Notes on a Minibinder for an MmyB-like Ligand Binding Domain

A single arginine gives this target site its character. It sits at one edge of a largely greasy patch, offering a positive charge to any binder that can answer it. At the opposite side, a glutamate on a strand offers a negative charge. Between the two lie valines, leucines and alanines that favor close, water-excluding contact. The target is the MmyB-like transcription regulator ligand binding domain-containing protein from Microlunatus, and the binder is a minibinder of 69 residues.

The structures and the verdicts below all come from computation; nobody measured binding, so "favored" always means favored by a prediction.

Target sequence: MADHRDALRPTVRAVLTRLEPTPALVINQIGDVIAWNNGGRLLFGPSGLLDGSPPNTNRYIFADPRARETFPDWELAAEIALRQLRRSTCPHTEEFVASLSAEAPEFGERFAAFTADGQPFGEIPFQHPAAGTLRLAYELLDLSIVEQQFLVVCLPADDHTRRAFDRLSAGTGC
Starting design: MSEEELFLRVMERLFERALRLGLIELPRDRGQIPKFLEGLERLRRDYGLTDEELIEVLNAAFLDRRRRR

In silico complex, binder last:
Amino acid sequence: MADHRDALRPTVRAVLTRLEPTPALVINQIGDVIAWNNGGRLLFGPSGLLDGSPPNTNRYIFADPRARETFPDWELAAEIALRQLRRSTCPHTEEFVASLSAEAPEFGERFAAFTADGQPFGEIPFQHPAAGTLRLAYELLDLSIVEQQFLVVCLPADDHTRRAFDRLSAGTGC
Amino acid sequence: MSEEELFLRVMERLFERALRLGLIELPRDRGQIPKFLEGLERLRRDYGLTDEELIEVLNAAFLDRRRRR
Repeated sequence: MADHRDALRPTVRAVLTRLEPTPALVINQIGDVIAWNNGGRLLFGPSGLLDGSPPNTNRYIFADPRARETFPDWELAAEIALRQLRRSTCPHTEEFVASLSAEAPEFGERFAAFTADGQPFGEIPFQHPAAGTLRLAYELLDLSIVEQQFLVVCLPADDHTRRAFDRLSAGTGC
Repeated sequence: MSEEELFLRVMERLFERALRLGLIELPRDRGQIPKFLEGLERLRRDYGLTDEELIEVLNAAFLDRRRRR
């Protein structure tokens, strides 16, 4: 049964398309990835972050064995995910936390102890299977409190990453 | 909110971020103006901005920079 956390407004879909080739995802408050553009697929798909029904950023980070390779600074990736989840007002949050804690006890321990705050933007190293080590400058943009969804957009944080993004967009990966 | 308004809000945030990252630098002297204009033209081309949309993005980002001082 679909609810508001799974709904994607046509205006948001149009924005995802217009942002091409810039990688972009839409996530809900518990980290489900409900939409992405082709740039997002090219950047995140090969790592397996978009696997699942629905894909989920928290589950990928804490339960997928690929996550620690994908995020060389795994602690930072975990902090970003926990910060977002700690702020959740989604009515399904407690159920999600219980389910993921049963699957990945480390998640449960870290979420229970998590109190840090931070900015909805930053830089993070990212290991792409084809393009190697990248630095992503991510932005988490609140779409509306009613929809309880966020647009995640990734800019290249350095020239190496910008050139890698260009190669991925052209279909000429290394 | 219309899709155009939402898109412009996103572009304003991204442009501001690009300035903070040094991906686009405001010119400090006349010699840097061509590099700044190249960065703006790249932004305009990559996202299909009209001249009016680019001006709106620049104006909003300038106002946001002033507020952050």

The arginine is the target's R18, and the glutamate is its E139. In the starting model, helix 1 of the binder did most of the work. Its E3, L6, F7, V10 and L14 ran along the greasy patch, while R13 and R17 lay near E139, with R17 forming a salt bridge to it. L21 touched the target's A137 and L155. Elsewhere, Y47 in helix 2 met the target's L19 and T22, the backbone of G48 hydrogen-bonded to R18, and E53 in helix 3 formed a salt bridge with R18.

Each round below made one swap in the reference, meaning the best design so far. A favored swap became part of the next reference; any other was dropped. It is worth pausing at each swap to guess its fate before reading on.

1. Round 1 tried Y47I in helix 2 of the binder. The swap was disfavored by the calculation, and the reference stayed as it was. Y47 had rested against the target's L19 and T22 and hydrogen-bonded to T22. With isoleucine, the model gave no placement it could trust, so the new contacts cannot be read. A likely reason is that isoleucine, though greasy, cannot make a side-chain hydrogen bond to T22.

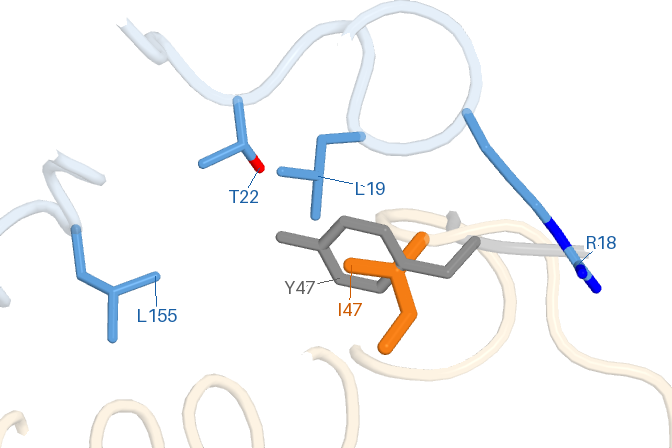
Y47I in the binder, laid onto the earlier design's pose, near the target's R18, L19, T22 and L155; the old side chain is gray, the new one orange and the target's residues blue. Here and below, any dashes link polar atoms that lie close in one sampled model; the text goes by what most predictions agree on, which may be fewer bonds.

2. Round 2 tried L49Q, in the loop just after Y47 and G48. The calculation strongly disfavored it, and the reference was unchanged. L49 had made only slight contact with the target's R18, and the glutamine version came back without a reliable pose. The swap put a polar side chain in place of a greasy one, but so small a lost contact does not explain so large a drop.

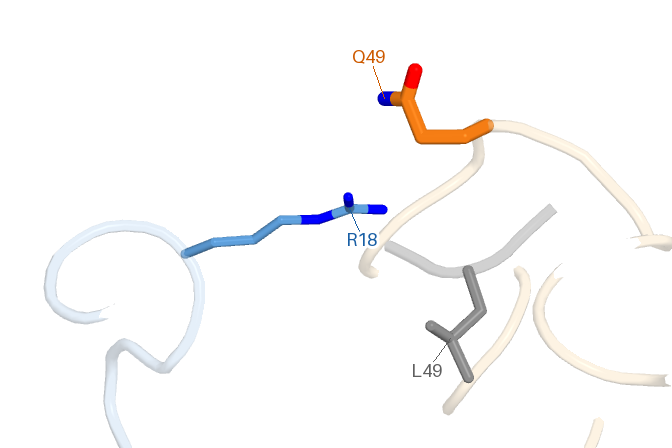
L49Q in the binder, laid onto the earlier design's pose, beside the target's R18.

3. Round 3 tried F7Y in helix 1. This was disfavored by the calculation, so phenylalanine remained in the reference. F7 had lain against the target's V15 and R18, its ring covering a greasy residue and a charged one. Tyrosine keeps the ring and adds a polar hydroxyl, which may have suited this version of the design poorly. The predicted pose was too uncertain to show how the new side chain sat.

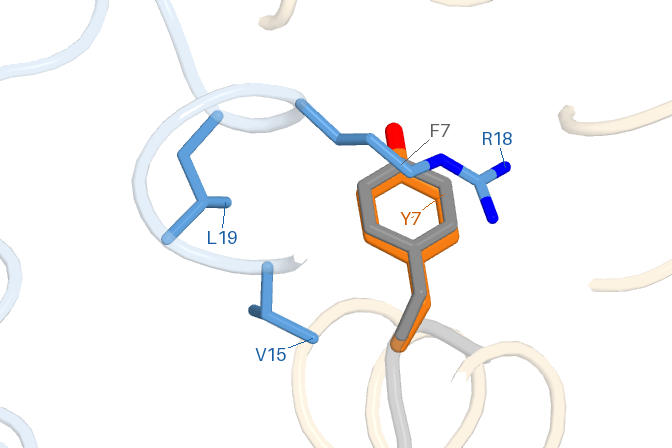
F7Y in the binder, near the target's V15, R18 and L19.

4. Round 4 tried E3R, near the start of helix 1. The calculation disfavored the change, and E3 was kept. The glutamate had rested against the target's T11 and A14. Arginine reverses the charge at a position not far from the target's own positive R18, and that may have counted against it. This is only an inference, since the model did not commit to a pose for the variant.

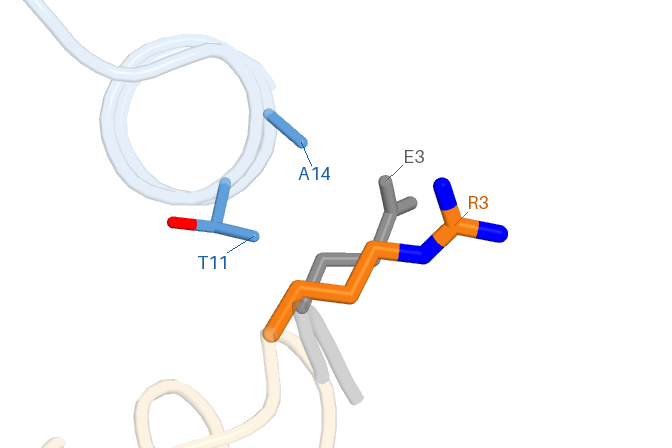
E3R in the binder, near the target's T11 and A14.

5. Round 5 returned to position 7 with F7I. Isoleucine was strongly disfavored by the calculation, and the reference held. The phenylalanine had covered the target's V15 and R18; its replacement left no dependable pose to compare. Isoleucine is greasy but smaller and has no aromatic ring, so greasiness alone was probably not enough here.

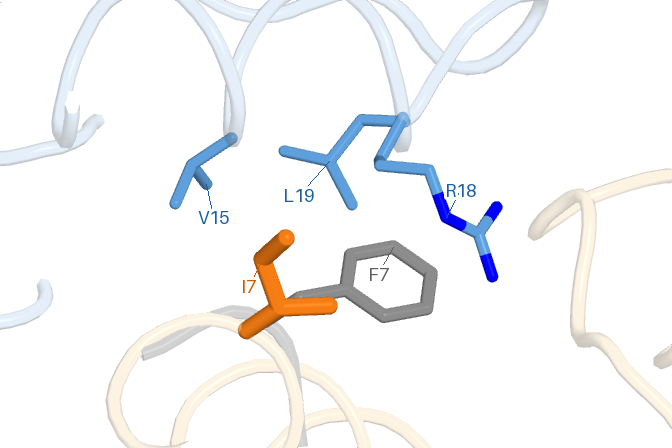
F7I in the binder, near the target's V15, R18 and L19.

6. Round 6 tried L14Y, midway along helix 1. It was disfavored by the calculation, leaving the reference in place. L14 had nestled against V153 and L155, two greasy residues on the target's strands. Tyrosine is bulkier and carries a hydroxyl, and either feature could fit poorly against such a surface. The prediction for the variant was too unsure to tell them apart.

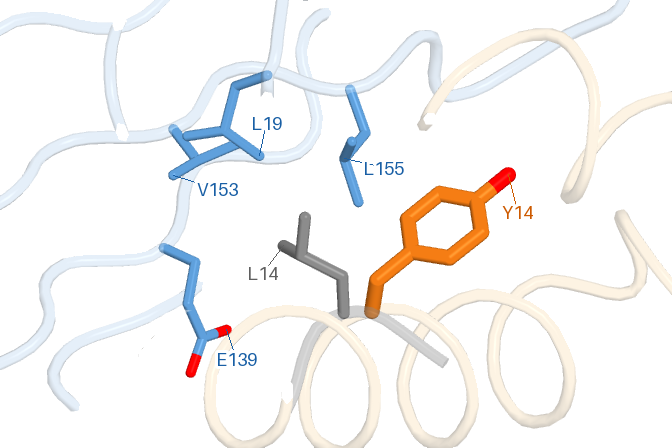
L14Y in the binder, near the target's L19, E139, V153 and L155.

7. Round 7 tried L21V, toward the end of helix 1. The calculation favored this swap, and L21V joined the reference. L21 had touched the target's A137 and L155; the smaller V21 instead met A157. Nearby, the binder's L23 gained contact with the target's P156, while R17 lost its side-chain hydrogen bonds to the backbone of G122 and Y138. With gains and losses both present, the contacts do not clearly account for the improvement.

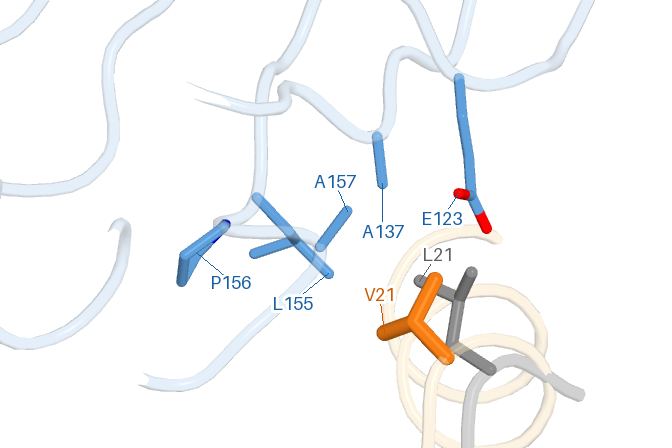
L21V in the binder, near the target's E123, A137, L155, P156 and A157.

8. Round 8 tried V10F in the middle of helix 1. Phenylalanine was strongly disfavored by the calculation, and V10 stayed. The valine had sat against two leucines of the target, L19 and L151. Phenylalanine is also greasy but considerably larger, so the likeliest problem is a shortage of room. No trustworthy pose emerged to confirm that.

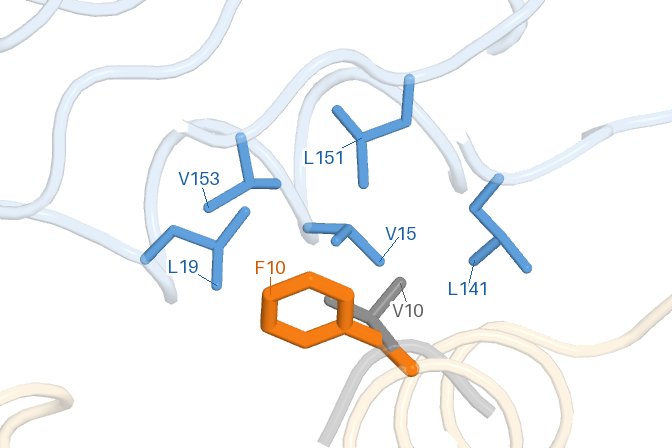
V10F in the binder, near the target's V15, L19, L141, L151 and V153.

9. Round 9 tried F7Q, a third swap at position 7. The calculation strongly disfavored it, and the reference did not change. Glutamine gave up the aromatic ring that had covered the target's V15 and R18, and put a polar amide in its place. That loss of greasy, aromatic surface is a reasonable explanation, although the variant's own pose could not be relied on.

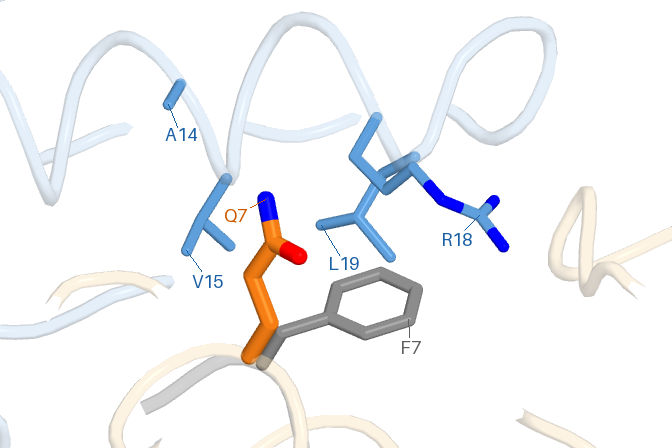
F7Q in the binder, near the target's A14, V15, R18 and L19.

10. Round 10 tried E53Q in helix 3. It was favored by the calculation and entered the reference alongside L21V. E53 had formed a salt bridge with the target's R18, and the neutral Q53 made no lasting contact with the target. Yet R18 did not go unanswered: the binder's E4 now formed a salt bridge with it, and F7 gained contact with L19. These new contacts may have made up for the lost one. Less comfortably, the binder's E16 now lay near the target's E139, negative beside negative.

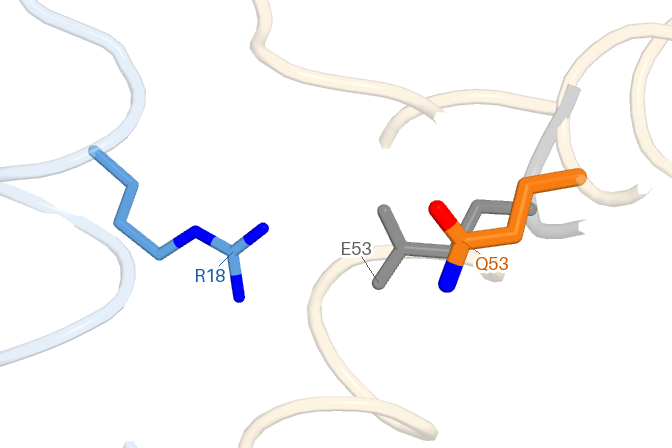
E53Q in the binder, near the target's R18.

11. Round 11 tried D46Q in helix 2, next to Y47. This swap, too, was favored by the calculation and became part of the reference. D46 had made no stable contact with the target, whereas Q46 rested against its P21. Glutamine is longer than aspartate and uncharged, which probably helped it reach and sit beside a nonpolar proline.

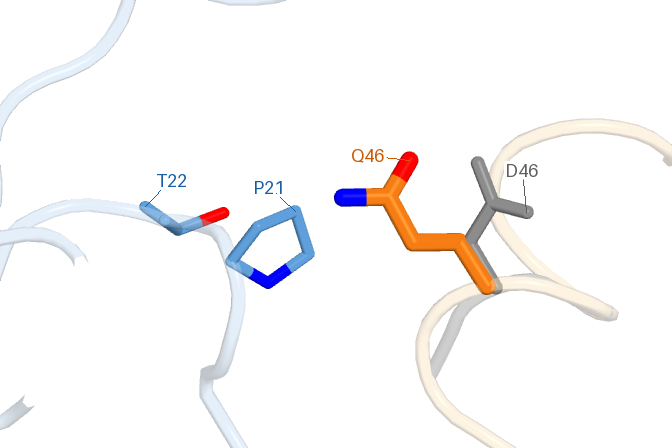
D46Q in the binder, near the target's P21 and T22.

12. Round 12 tried A18L in helix 1. The calculation disfavored it, and the reference kept its alanine. A18 had only grazed the target's L155, while the larger leucine made firm contact with it. At the same time, the binder's L23 lost its own contact with L155. The bulkier side chain may simply have displaced a neighbor, replacing one greasy contact with another.

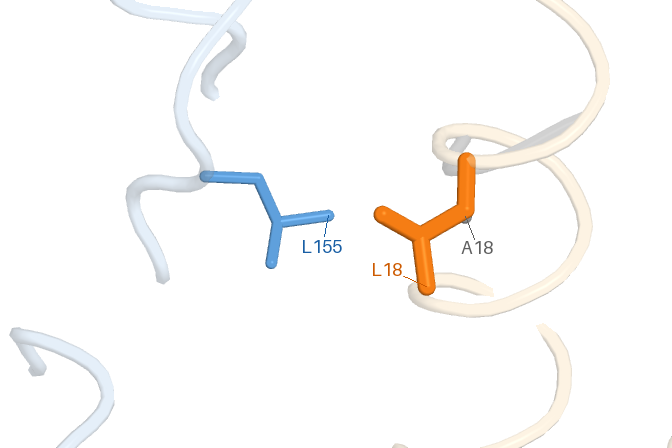
A18L in the binder, near the target's L155.

13. Round 13 tried F7Y again, now in a reference carrying L21V, E53Q and D46Q. This time the calculation neither favored nor disfavored it, and phenylalanine was kept. Y7 held the same contacts with the target's V15, R18 and L19, and its side chain added a hydrogen bond to the backbone of R18. Against that, the binder's Y47 lost its contact with L19. The gain and the loss may have roughly cancelled.

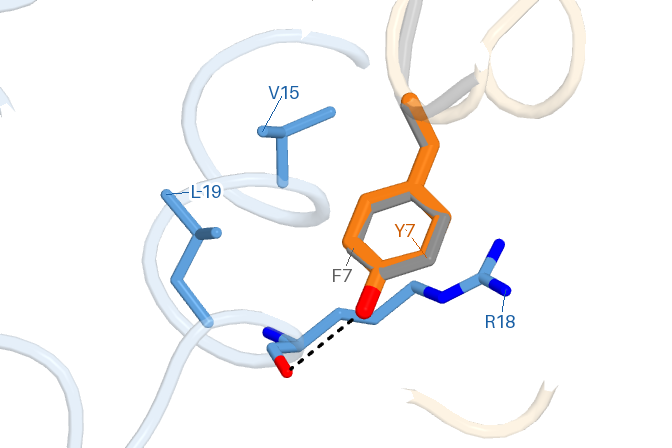
F7Y in the binder, near the target's V15, R18 and L19.

14. Round 14 tried R9A in helix 1. The calculation saw no real difference, so the reference stood. R9 had made only light contact with the target's L141 and D142, and A9 kept a light touch on L141 alone. With so little contact at the outset, there was probably little to lose.

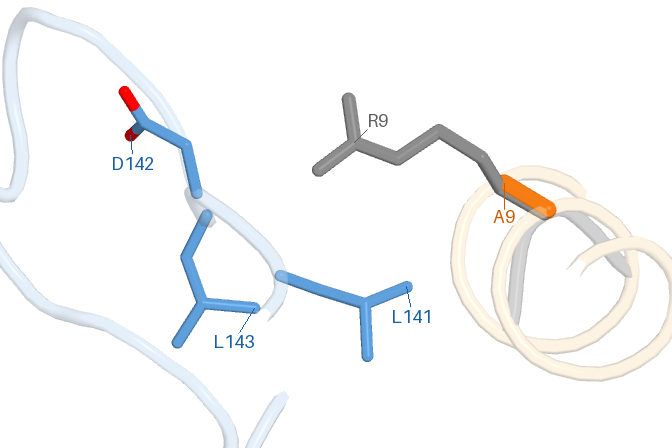
R9A in the binder, near the target's L141, D142 and L143.

15. Round 15 tried R9Q at the same position. Again the result was level with the reference, which did not change. Like alanine, glutamine kept only a slight contact with L141 and lost the one with D142. A small side chain and a longer polar one thus fared alike, which suggests that position 9 contributes little to the predicted interface.

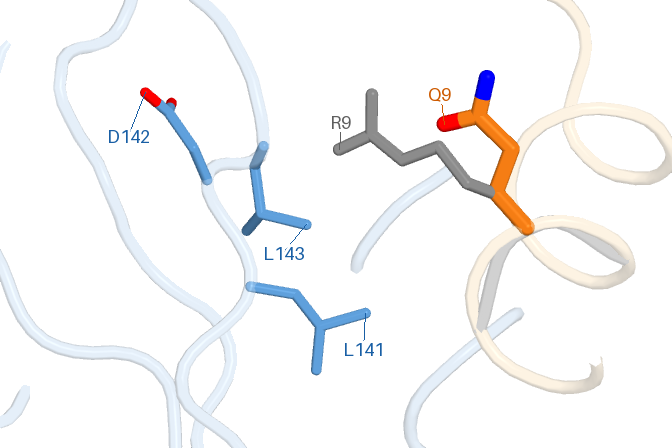
R9Q in the binder, near the target's L141, D142 and L143.

16. Round 16 tried V10R, returning to the middle of helix 1. Arginine was strongly disfavored by the calculation, and valine remained. V10 still sat against the target's L19 and L151, greasy neighbors that offer nothing to balance a positive charge. Arginine is both large and charged, and either could explain the drop. The model found no pose worth trusting.

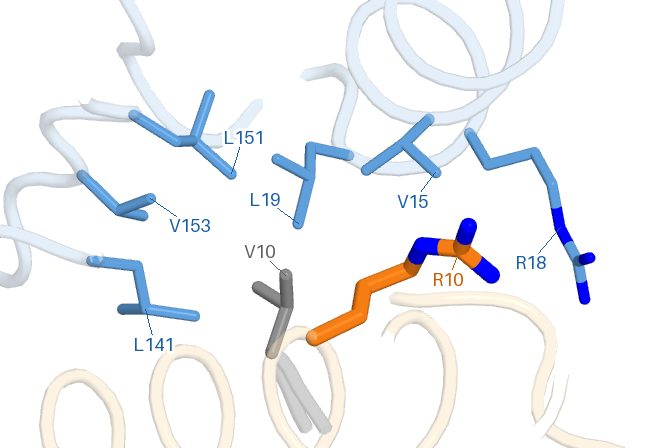
V10R in the binder, laid onto the earlier design's pose, near the target's R18, L19, L141, L151 and V153.

17. Round 17 tried E16D in helix 1. The calculation ranked it about even with the reference, which was retained. Both the glutamate and the shorter aspartate lay near the target's E139, so the awkward pairing of negative charges remained. The binder's R68 lost its salt bridge with E139, a cost that did not show in the ranking and that the contacts leave unexplained.

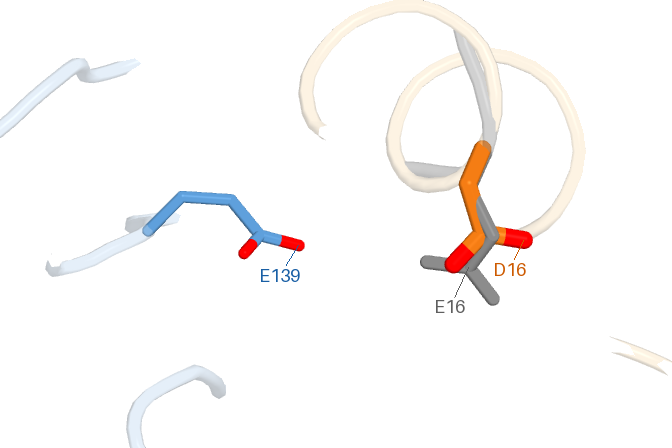
E16D in the binder, near the target's E139.

The best design overall was therefore the reference set in round 11: the starting design with L21V, E53Q and D46Q. The calculation favored it by a large margin over the start, and its modelled interface was confident.

Final design: MSEEELFLRVMERLFERALRVGLIELPRDRGQIPKFLEGLERLRRQYGLTDEQLIEVLNAAFLDRRRRR

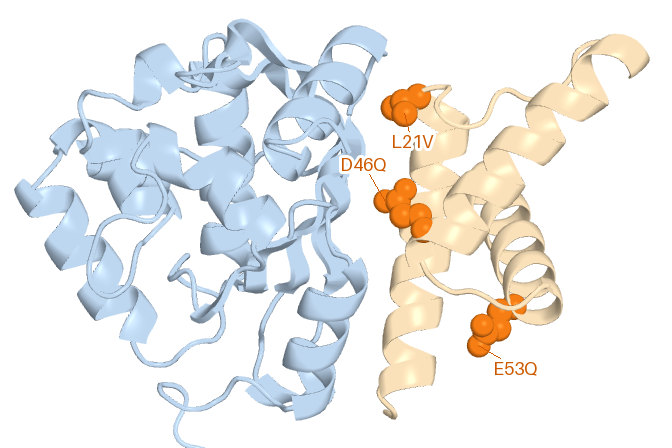
The whole final complex, with the target in pale blue, the binder in pale orange, and the side chains that differ from the start as orange spheres.

What does this target want from a binder? The predictions favor a helix laid along the greasy patch, with a side chain of the right size at each point. Position 10, facing the target's L19 and L151, favors valine; the larger phenylalanine and arginine were both strongly disfavored. Position 14, facing V153 and L155, favors leucine over tyrosine. Position 7 favors an aromatic ring against V15, R18 and L19. Isoleucine and glutamine both fell far there, while tyrosine was disfavored in the first reference and neutral in a later one, so its value depends on the rest of the design.

Around the target's R18, negative charge is best placed on helix 1. In the final model E3 and E4 both form salt bridges with it, and arginine at position 3 was disfavored. The glutamate at position 53 proved dispensable. Across the site, the binder's R13, R17 and R68 form predicted salt bridges with the target's E139; no swap tested these arginines, so their importance is only inferred. E16 sits near E139 with the wrong charge, and shortening it to aspartate changed nothing; a neutral or positive residue there remains untested.

At the edges, the predictions favor tyrosine at 47, where it can hydrogen-bond to T22, glutamine at 46 beside P21, and valine at 21 near A157. Leucine is preferred to glutamine at 49, for reasons the contacts do not show, and alanine to leucine at 18. Position 9 tolerates change. The main things to avoid are excess bulk or charge in the middle of the helix, loss of the ring at position 7, and positive charge at position 3.